# Reshaping a nanobody against a four-helix bundle copper-binding protein

The surface this nanobody covers is built from helices and is rich in charge, with aspartates and glutamates lying among basic side chains and small hydrophobic patches. It belongs to a four-helix bundle copper-binding protein from Bacteroidota.

Target sequence: MRNEKLLSTLGNCINHCNYCADACLDEDNVKMMKDCIRTDKVCAEVCSTLNQVLVTGYKNVDGLVKYCIEICNACADECGQHEHQHCQDCAKACRECAKACEAYLA

Starting nanobody: QLQLVESGGGLVQAGGSMRLSCAASGSSIYALTGWHRQAPGKQRELVAAINIGGTDYDDSVKGRFTISRDNTKNTVYLQMNSLKVEDTAVYYCARLNYYSRRAAYWGQGTQVTVSS

The two are predicted to dock like this:
Amino acid sequence: MRNEKLLSTLGNCINHCNYCADACLDEDNVKMMKDCIRTDKVCAEVCSTLNQVLVTGYKNVDGLVKYCIEICNACADECGQHEHQHCQDCAKACRECAKACEAYLA
Amino acid sequence: QLQLVESGGGLVQAGGSMRLSCAASGSSIYALTGWHRQAPGKQRELVAAINIGGTDYDDSVKGRFTISRDNTKNTVYLQMNSLKVEDTAVYYCARLNYYSRRAAYWGQGTQVTVSS
Repeated sequence: MRNEKLLSTLGNCINHCNYCADACLDEDNVKMMKDCIRTDKVCAEVCSTLNQVLVTGYKNVDGLVKYCIEICNACADECGQHEHQHCQDCAKACRECAKACEAYLA
Repeated sequence: QLQLVESGGGLVQAGGSMRLSCAASGSSIYALTGWHRQAPGKQRELVAAINIGGTDYDDSVKGRFTISRDNTKNTVYLQMNSLKVEDTAVYYCARLNYYSRRAAYWGQGTQVTVSS
């Protein structure tokens, strides 16, 4: 499979973002989690889209990869501000995903 | 551990120029990044922002300040020209949430003092 490392990293990021958004809904003060939830959902969608396009071997992807980096950093920044384990795990996964996307562009 | 470190501040005469730098470590500069300032007794205000889609400026600095980034140095810059005494403030680099525009991480700040 082409791009196996990047695809694996995107999948992990997608899973963490979707799980984190869901877990945030169960927190006692869900209002404080709104930015995290919203950013998680955007990040998961963008990473999913990039994953699907990369599997096809479509070549004109640099703009999408750059946007994916931006969203992964935004998600990691937001989730990293929250002490909950699901947030910290998501922040780590998003940082790793951003790094993998940057390596793809290099 | 994302860190933002500002540099380049100092004393400058009105009408002068100065360039501030915000070096990122622990994350790339591909992010929504803003320069904010806080004058004595006032709230922090966003003066410029940059992301992949472009730049945006507060009206009070438009035409005088330019935000830019250098990906090879992982650094965002704020070029300040035609400085006024009113621009005197502590300038902060920040990473912003895409939805709320609330700052997620702040740098330590760098003082800019514009003398008449």

At the start, the binder's CDR1 loop lies against target Lys66, Ile69, Asn73, Arg95 and Glu102. CDR2 rests on target Lys66, Tyr67 and Glu70, while CDR3 reaches from target Asp35 and Arg38 to Asp77 and Gln81. Numbering is sequential along each chain and follows no antibody scheme, and both chains happen to have an Arg95.

However reasonable they look, all structures and binding effects here are computed, not measured. Each variant changes the binder and is compared with the parent sequence, meaning the best design up to that point.

## 1. Position 100

What happens with arginine in place of Ser100 in CDR3?

Result: The modelled interaction is about unchanged, and the parent sequence keeps serine. A hydrogen bond to target Asp35 becomes a salt bridge, but the new positive charge also sits near target Arg38. Attraction and repulsion may roughly cancel.

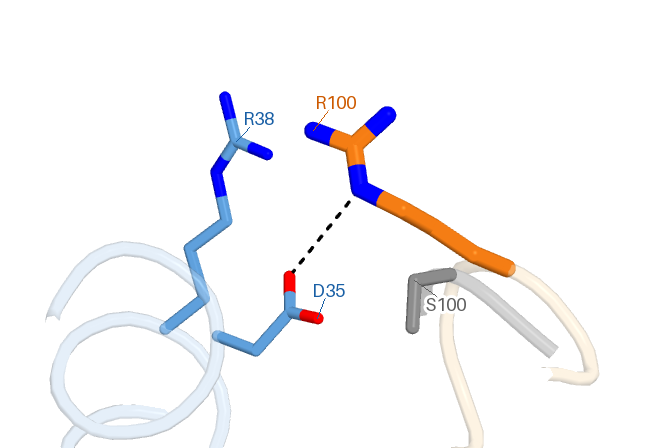
Arginine (orange) in place of Ser100 (gray), with target Asp35 and Arg38 in blue. In every panel, a dashed line is a polar contact in that particular model; the text counts only contacts that most of the models share.

## 2. Position 28

How does CDR1 respond to histidine in place of Ser28?

Result: The change is computed to be unfavorable. Serine hydrogen-bonds to target Asn73 and Glu102, whereas histidine lies against target Arg95 and bonds to it. Binder Ser27 and the backbone of Tyr30 lose their bonds to target Asn73, although binder Ile29 gains one. The ring seems to force a less suitable arrangement on the loop.

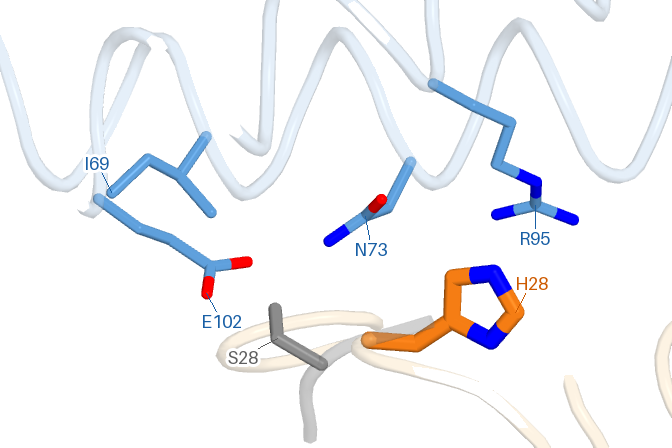
Histidine in place of Ser28, with target Ile69, Asn73, Arg95 and Glu102.

## 3. Position 28

What about phenylalanine in place of Ser28?

Result: The modelled interaction gets far weaker. No reliable bound structure emerges, so the new contacts are unknown. Phenylalanine cannot supply serine's side-chain hydrogen bonds, and taken with histidine it suggests that this site has little room for a ring.

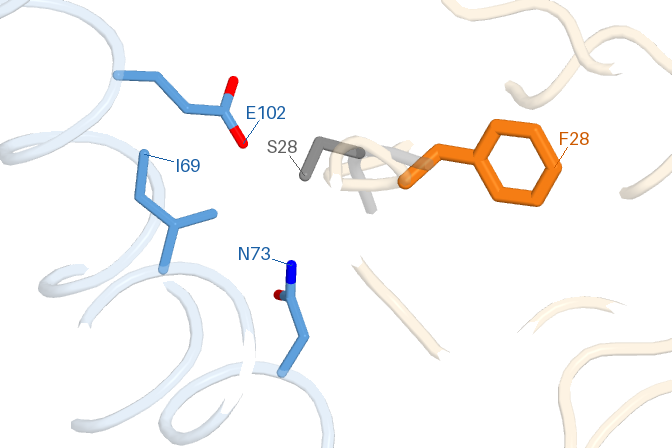
Phenylalanine in place of Ser28, with target Ile69, Asn73 and Glu102.

## 4. Positions 95 and 105

What follows from lysine in place of binder Arg95, together with aspartate in place of Tyr105?

Result: This CDR3 pair is computed to be strongly unfavorable, and the binder cannot be placed with confidence. In the parent sequence, the arginine forms a salt bridge with target Asp77 and the tyrosine covers target Asp77 and Gln81. An aspartate there could repel Asp77, but the two changes are not tested separately.

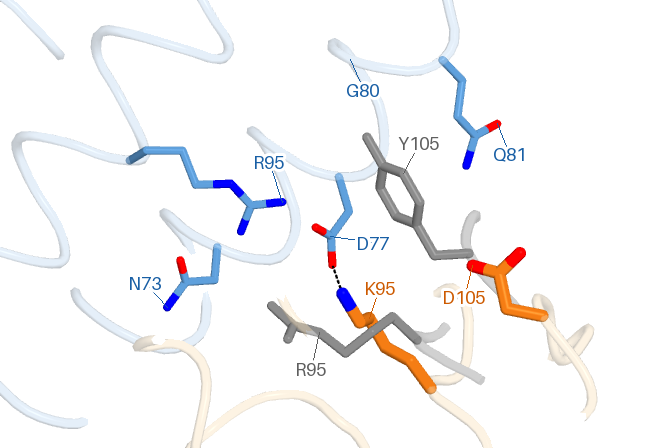
Lysine in place of binder Arg95 and aspartate in place of Tyr105, with target Asn73, Asp77, Gln81 and Arg95.

## 5. Position 30

How does the design fare with lysine in place of Tyr30 in CDR1?

Result: The modelled interaction gets stronger, and this variant becomes the parent sequence. Lysine keeps the contact with target Ile69 and the backbone bond to Asn73, leaves target Lys66, and forms a salt bridge with Glu102. Binder Ala31 and framework Arg69 also engage target Glu70, while binder Ser27 and Ser28 lose hydrogen bonds. A flexible chain may let the loop settle better than a ring does, so the charge need not be the cause.

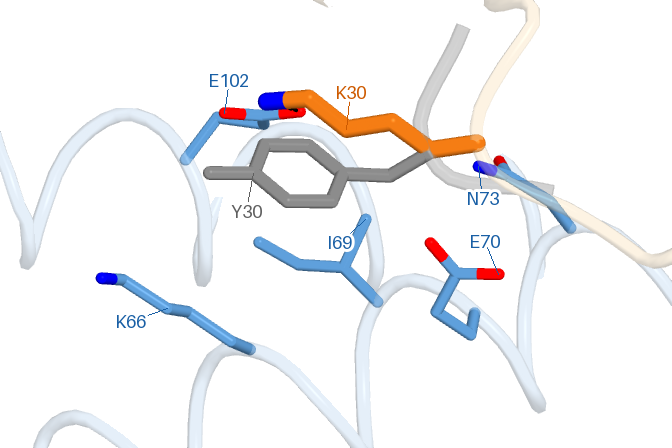
Lysine in place of Tyr30, with target Lys66, Ile69, Glu70, Asn73 and Glu102.

## 6. Positions 30 and 104

What comes of tyrosine in place of Lys30, with isoleucine in place of Ala104 in CDR3?

Result: The combination is computed to be unfavorable. Isoleucine lies against target Asp77, Glu78 and Gln81, where alanine makes a backbone bond to Gln81. Tyrosine restores the earlier CDR1 contacts at the cost of the salt bridge to target Glu102 and the bond from binder Ala31 to target Glu70. Undoing the previous change probably contributes, and isoleucine's own effect is unclear.

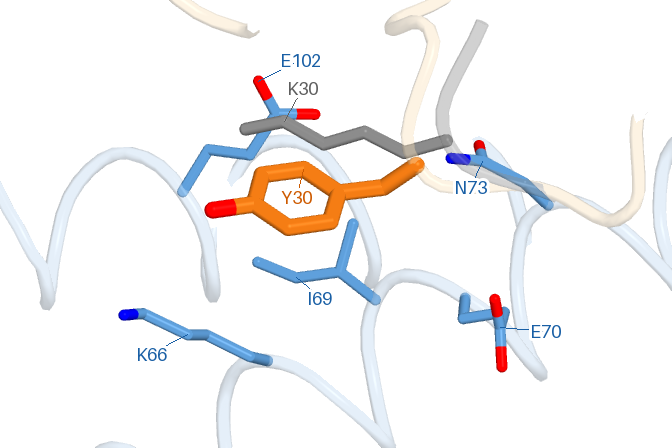
Tyrosine in place of Lys30, with target Lys66, Ile69, Glu70, Asn73 and Glu102.

## 7. Position 105

What does proline in place of Tyr105 do to the design?

Result: It makes the modelled interaction far weaker, with no dependable picture of the complex. The ring that rests on target Asp77 is gone. Proline also restricts the backbone and lacks an amide hydrogen, so it may distort the end of CDR3.

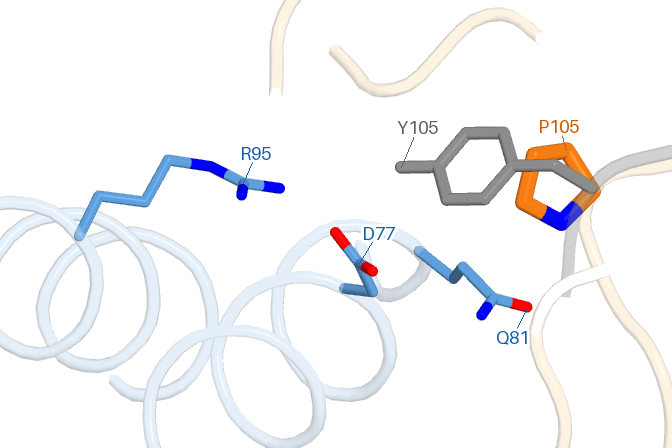
Proline in place of Tyr105, with target Asp77, Gln81 and Arg95.

## 8. Positions 98 and 104

How does CDR3 respond to arginine in place of Tyr98 and glycine in place of Ala104?

Result: These changes are computed to be strongly unfavorable, and the binding geometry becomes uncertain. The parent's tyrosine sits on a largely nonpolar patch of target Thr39, Val42, Ile71 and Ala74. Burying a charge there would be costly, and glycine may loosen the backbone that bonds to target Gln81. Either could be responsible.

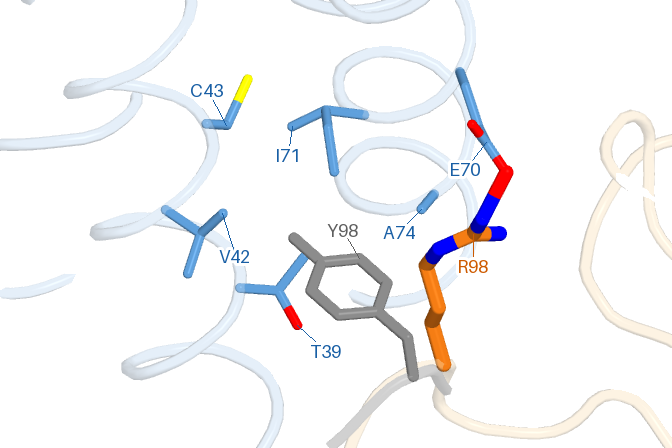
Arginine in place of Tyr98, with target Thr39, Val42, Ile71 and Ala74.

## 9. Positions 95 and 105

What happens with serine in place of binder Arg95 and arginine in place of Tyr105?

Result: The modelled interaction gets much weaker, and no trustworthy complex is predicted. Both original side chains touch target Asp77, and serine cannot replace the salt bridge to it. Offering a positive charge from another position apparently does not make up for losing that arrangement.

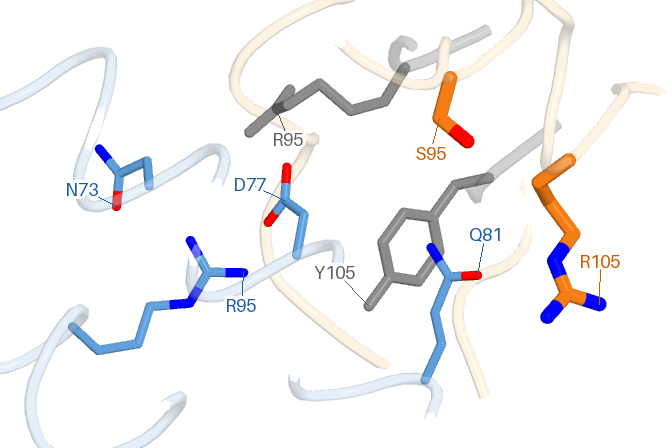
Serine in place of binder Arg95 and arginine in place of Tyr105, with target Asn73, Asp77, Gln81 and Arg95.

## 10. Positions 97 and 102

What is the effect of arginine in place of Asn97 and glutamine in place of Arg102, both in CDR3?

Result: The pair is computed to be highly unfavorable, leaving the binder's placement unresolved. In the parent sequence, the asparagine hydrogen-bonds to target Thr39 and Glu78, and the arginine forms salt bridges with target Asp35 and Glu78. Net charge is preserved, which suggests that the location of charge and bulk matters.

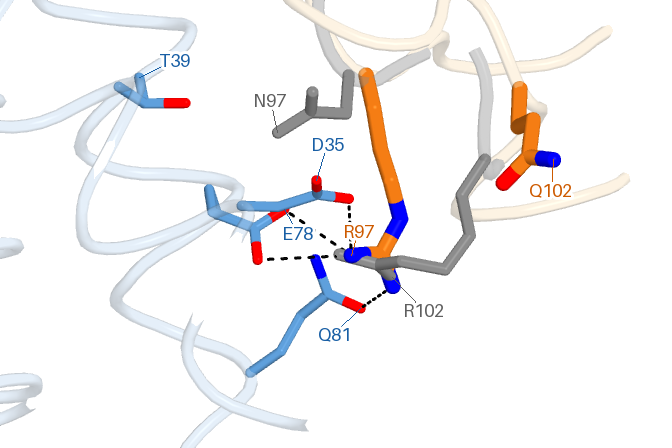
Arginine in place of Asn97 and glutamine in place of Arg102, with target Asp35, Thr39, Glu78 and Gln81.

## 11. Positions 97 and 98

What follows from leucine in place of Asn97 and tryptophan in place of Tyr98?

Result: Together they are computed to be favorable, and both enter the parent sequence. Leucine gives up asparagine's hydrogen bonds and lies against target Asp77 and Gln81. Tryptophan keeps only target Ile71 and Ala74 from tyrosine's patch. Binder Tyr99 gains contact with target Asp35, while binder Ser100 loses its bond to that residue and Arg102 loses both salt bridges. Nonpolar packing may be worth more here than polar links that compete with water, though neither change can be credited alone.

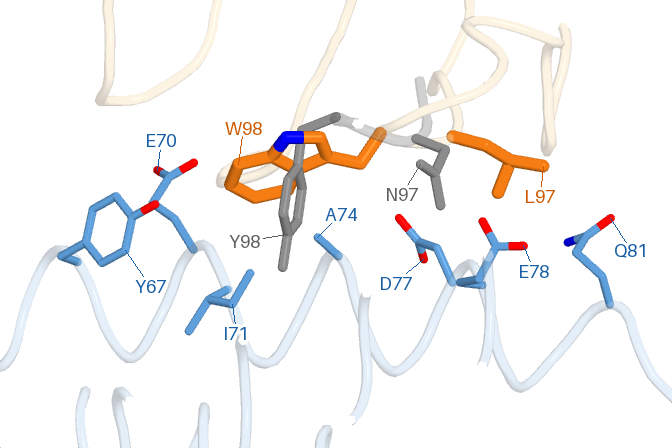
Leucine in place of Asn97 and tryptophan in place of Tyr98, with target Ile71, Ala74, Asp77, Glu78 and Gln81.

## 12. Positions 27 and 95

How does the design fare with aspartate in place of Ser27 in CDR1 and lysine in place of binder Arg95?

Result: The modelled interaction gets weaker. Aspartate forms a salt bridge with target Arg95, which serine only grazes, and lysine keeps the bridge to target Asp77, so the direct contacts do not explain the loss. It may come from a shift in CDR1, where binder Lys30 and Ala31 lose their backbone bonds to target Asn73 and Glu70.

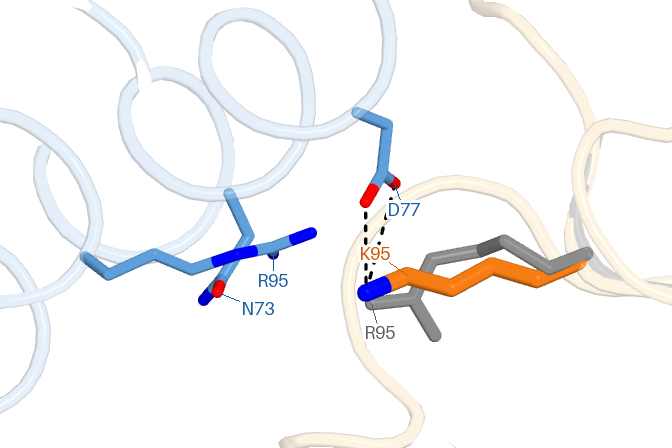
Lysine in place of binder Arg95, with target Asn73, Asp77 and Arg95.

## 13. Positions 30 and 99

What comes of phenylalanine in place of Lys30, with histidine in place of Tyr99 in CDR3?

Result: This variant is computed to be unfavorable. Phenylalanine still touches target Ile69 and Glu102 but forms no salt bridge. Histidine stays against target Asp35 and Arg38 and hydrogen-bonds to Thr39. A ring at position 30 may again be a drawback, but the smaller side chain at 99 could also contribute.

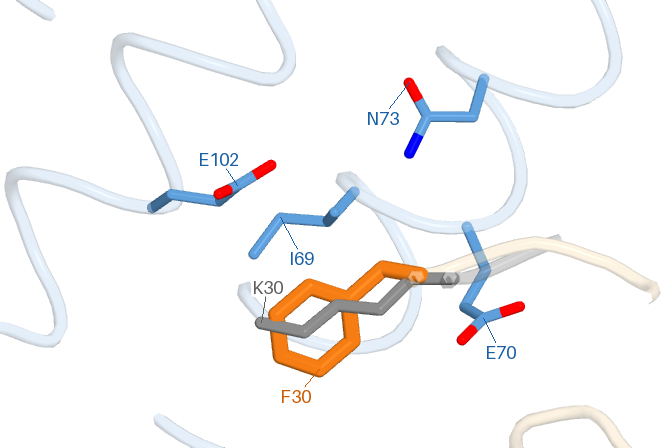
Phenylalanine in place of Lys30, with target Ile69, Glu70, Asn73 and Glu102.

## 14. Position 52

How does CDR2 respond to lysine in place of Ile52?

Result: The modelled interaction becomes far weaker, and no bound arrangement is predicted with confidence. Isoleucine nestles against target Lys66, Tyr67 and Glu70. Although lysine might pair with Glu70, it would bring a like charge near Lys66 and probably sacrifice that compact nonpolar fit.

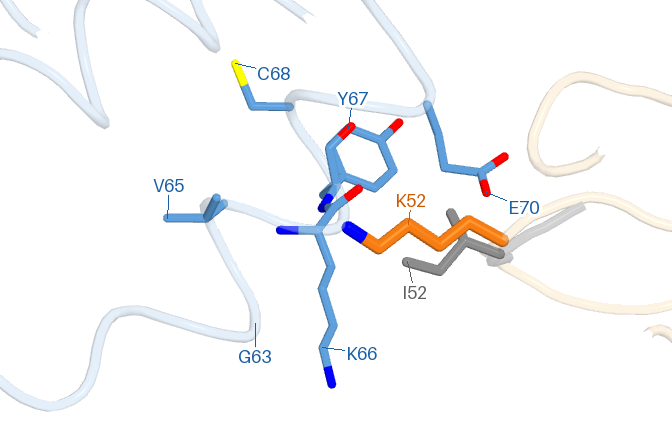
Lysine in place of Ile52, laid onto the parent's pose, with target Lys66, Tyr67 and Glu70.

## 15. Position 30

What does methionine in place of Lys30 do?

Result: The change is computed to be about neutral, so the parent sequence keeps lysine. Methionine touches target Lys66 and Ile69 and retains the backbone bond to Asn73. The salt bridge to target Glu102 disappears, and binder Ser28 hydrogen-bonds to that residue instead. A flexible chain seems to serve here with or without a charge.

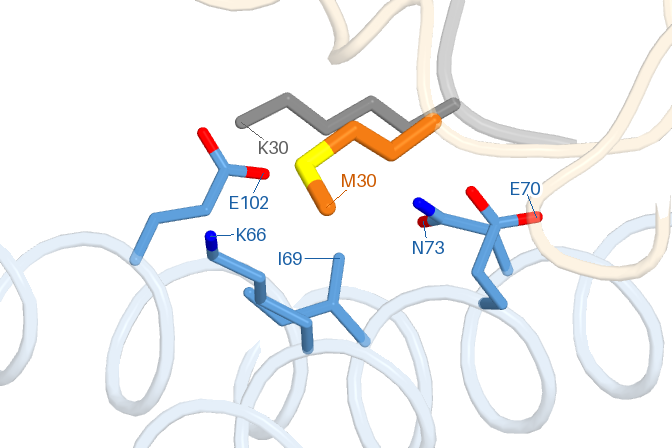
Methionine in place of Lys30, with target Lys66, Ile69, Asn73 and Glu102.

## 16. Positions 30 and 98

What happens when methionine in place of Lys30 is joined by valine in place of Trp98?

Result: The modelled interaction gets stronger, and both changes are kept. Methionine makes the same contacts as in the previous variant, where it is neutral, so the gain points to valine, at least in this pairing. Yet valine only brushes target Ala74, whereas tryptophan covers Ile71 and Ala74. The contacts do not explain the gain, although less bulk might let CDR3 sit more comfortably.

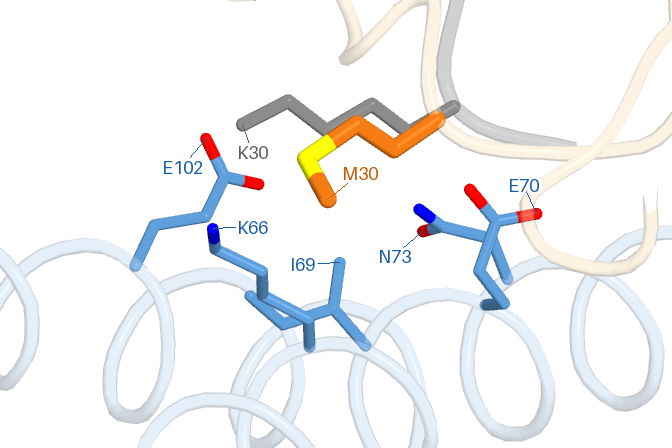
Methionine in place of Lys30, with target Lys66, Ile69, Glu70, Asn73 and Glu102.

## The resulting design

Variant 16 is the best overall. It differs from the start by Met30, Leu97 and Val98, its modelled interaction is far stronger, and its interface is predicted with confidence.

Final nanobody: QLQLVESGGGLVQAGGSMRLSCAASGSSIMALTGWHRQAPGKQRELVAAINIGGTDYDDSVKGRFTISRDNTKNTVYLQMNSLKVEDTAVYYCARLLVYSRRAAYWGQGTQVTVSS

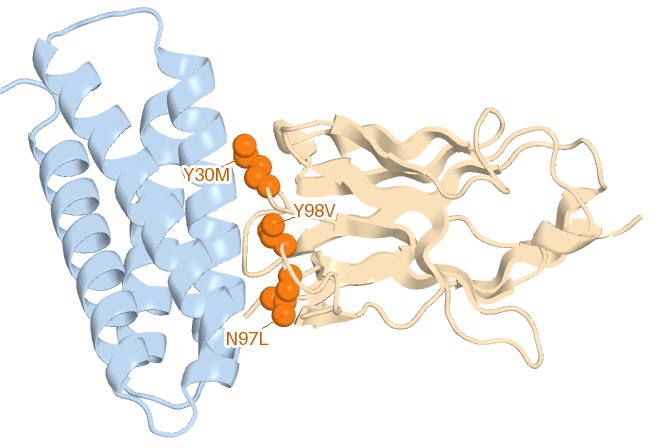
The whole final complex, with the target in pale blue, the binder in pale orange and the side chains that differ from the start as orange spheres.

## What this target wants from a binder

In CDR1, the predictions favor a small residue at position 28 and a flexible chain, methionine or lysine, at 30 against target Ile69. The backbone at binder positions 30 and 31 bonds to target Asn73 and Glu70. Nearby, they favor nonpolar isoleucine at 52 against target Lys66, Tyr67 and Glu70, with framework Arg69 adding a salt bridge to Glu70.

In CDR3, the favored design pairs binder Arg95 with target Asp77, lays Leu97 along target Asp77, Glu78 and Gln81, and rests Tyr99 on target Asp35, Arg38 and Thr39. It has a compact valine at 98 and retains tyrosine at 105.

The predictions argue against rings at binder positions 28 and 30, lysine at 52 and proline at 105. Charged replacements at 97, 98 and 105 also fare badly, though each appears only alongside another change. Despite this target's many charges, an extra salt bridge is no assurance of stronger predicted binding, and side chains that let the loops fit the helices appear to matter more.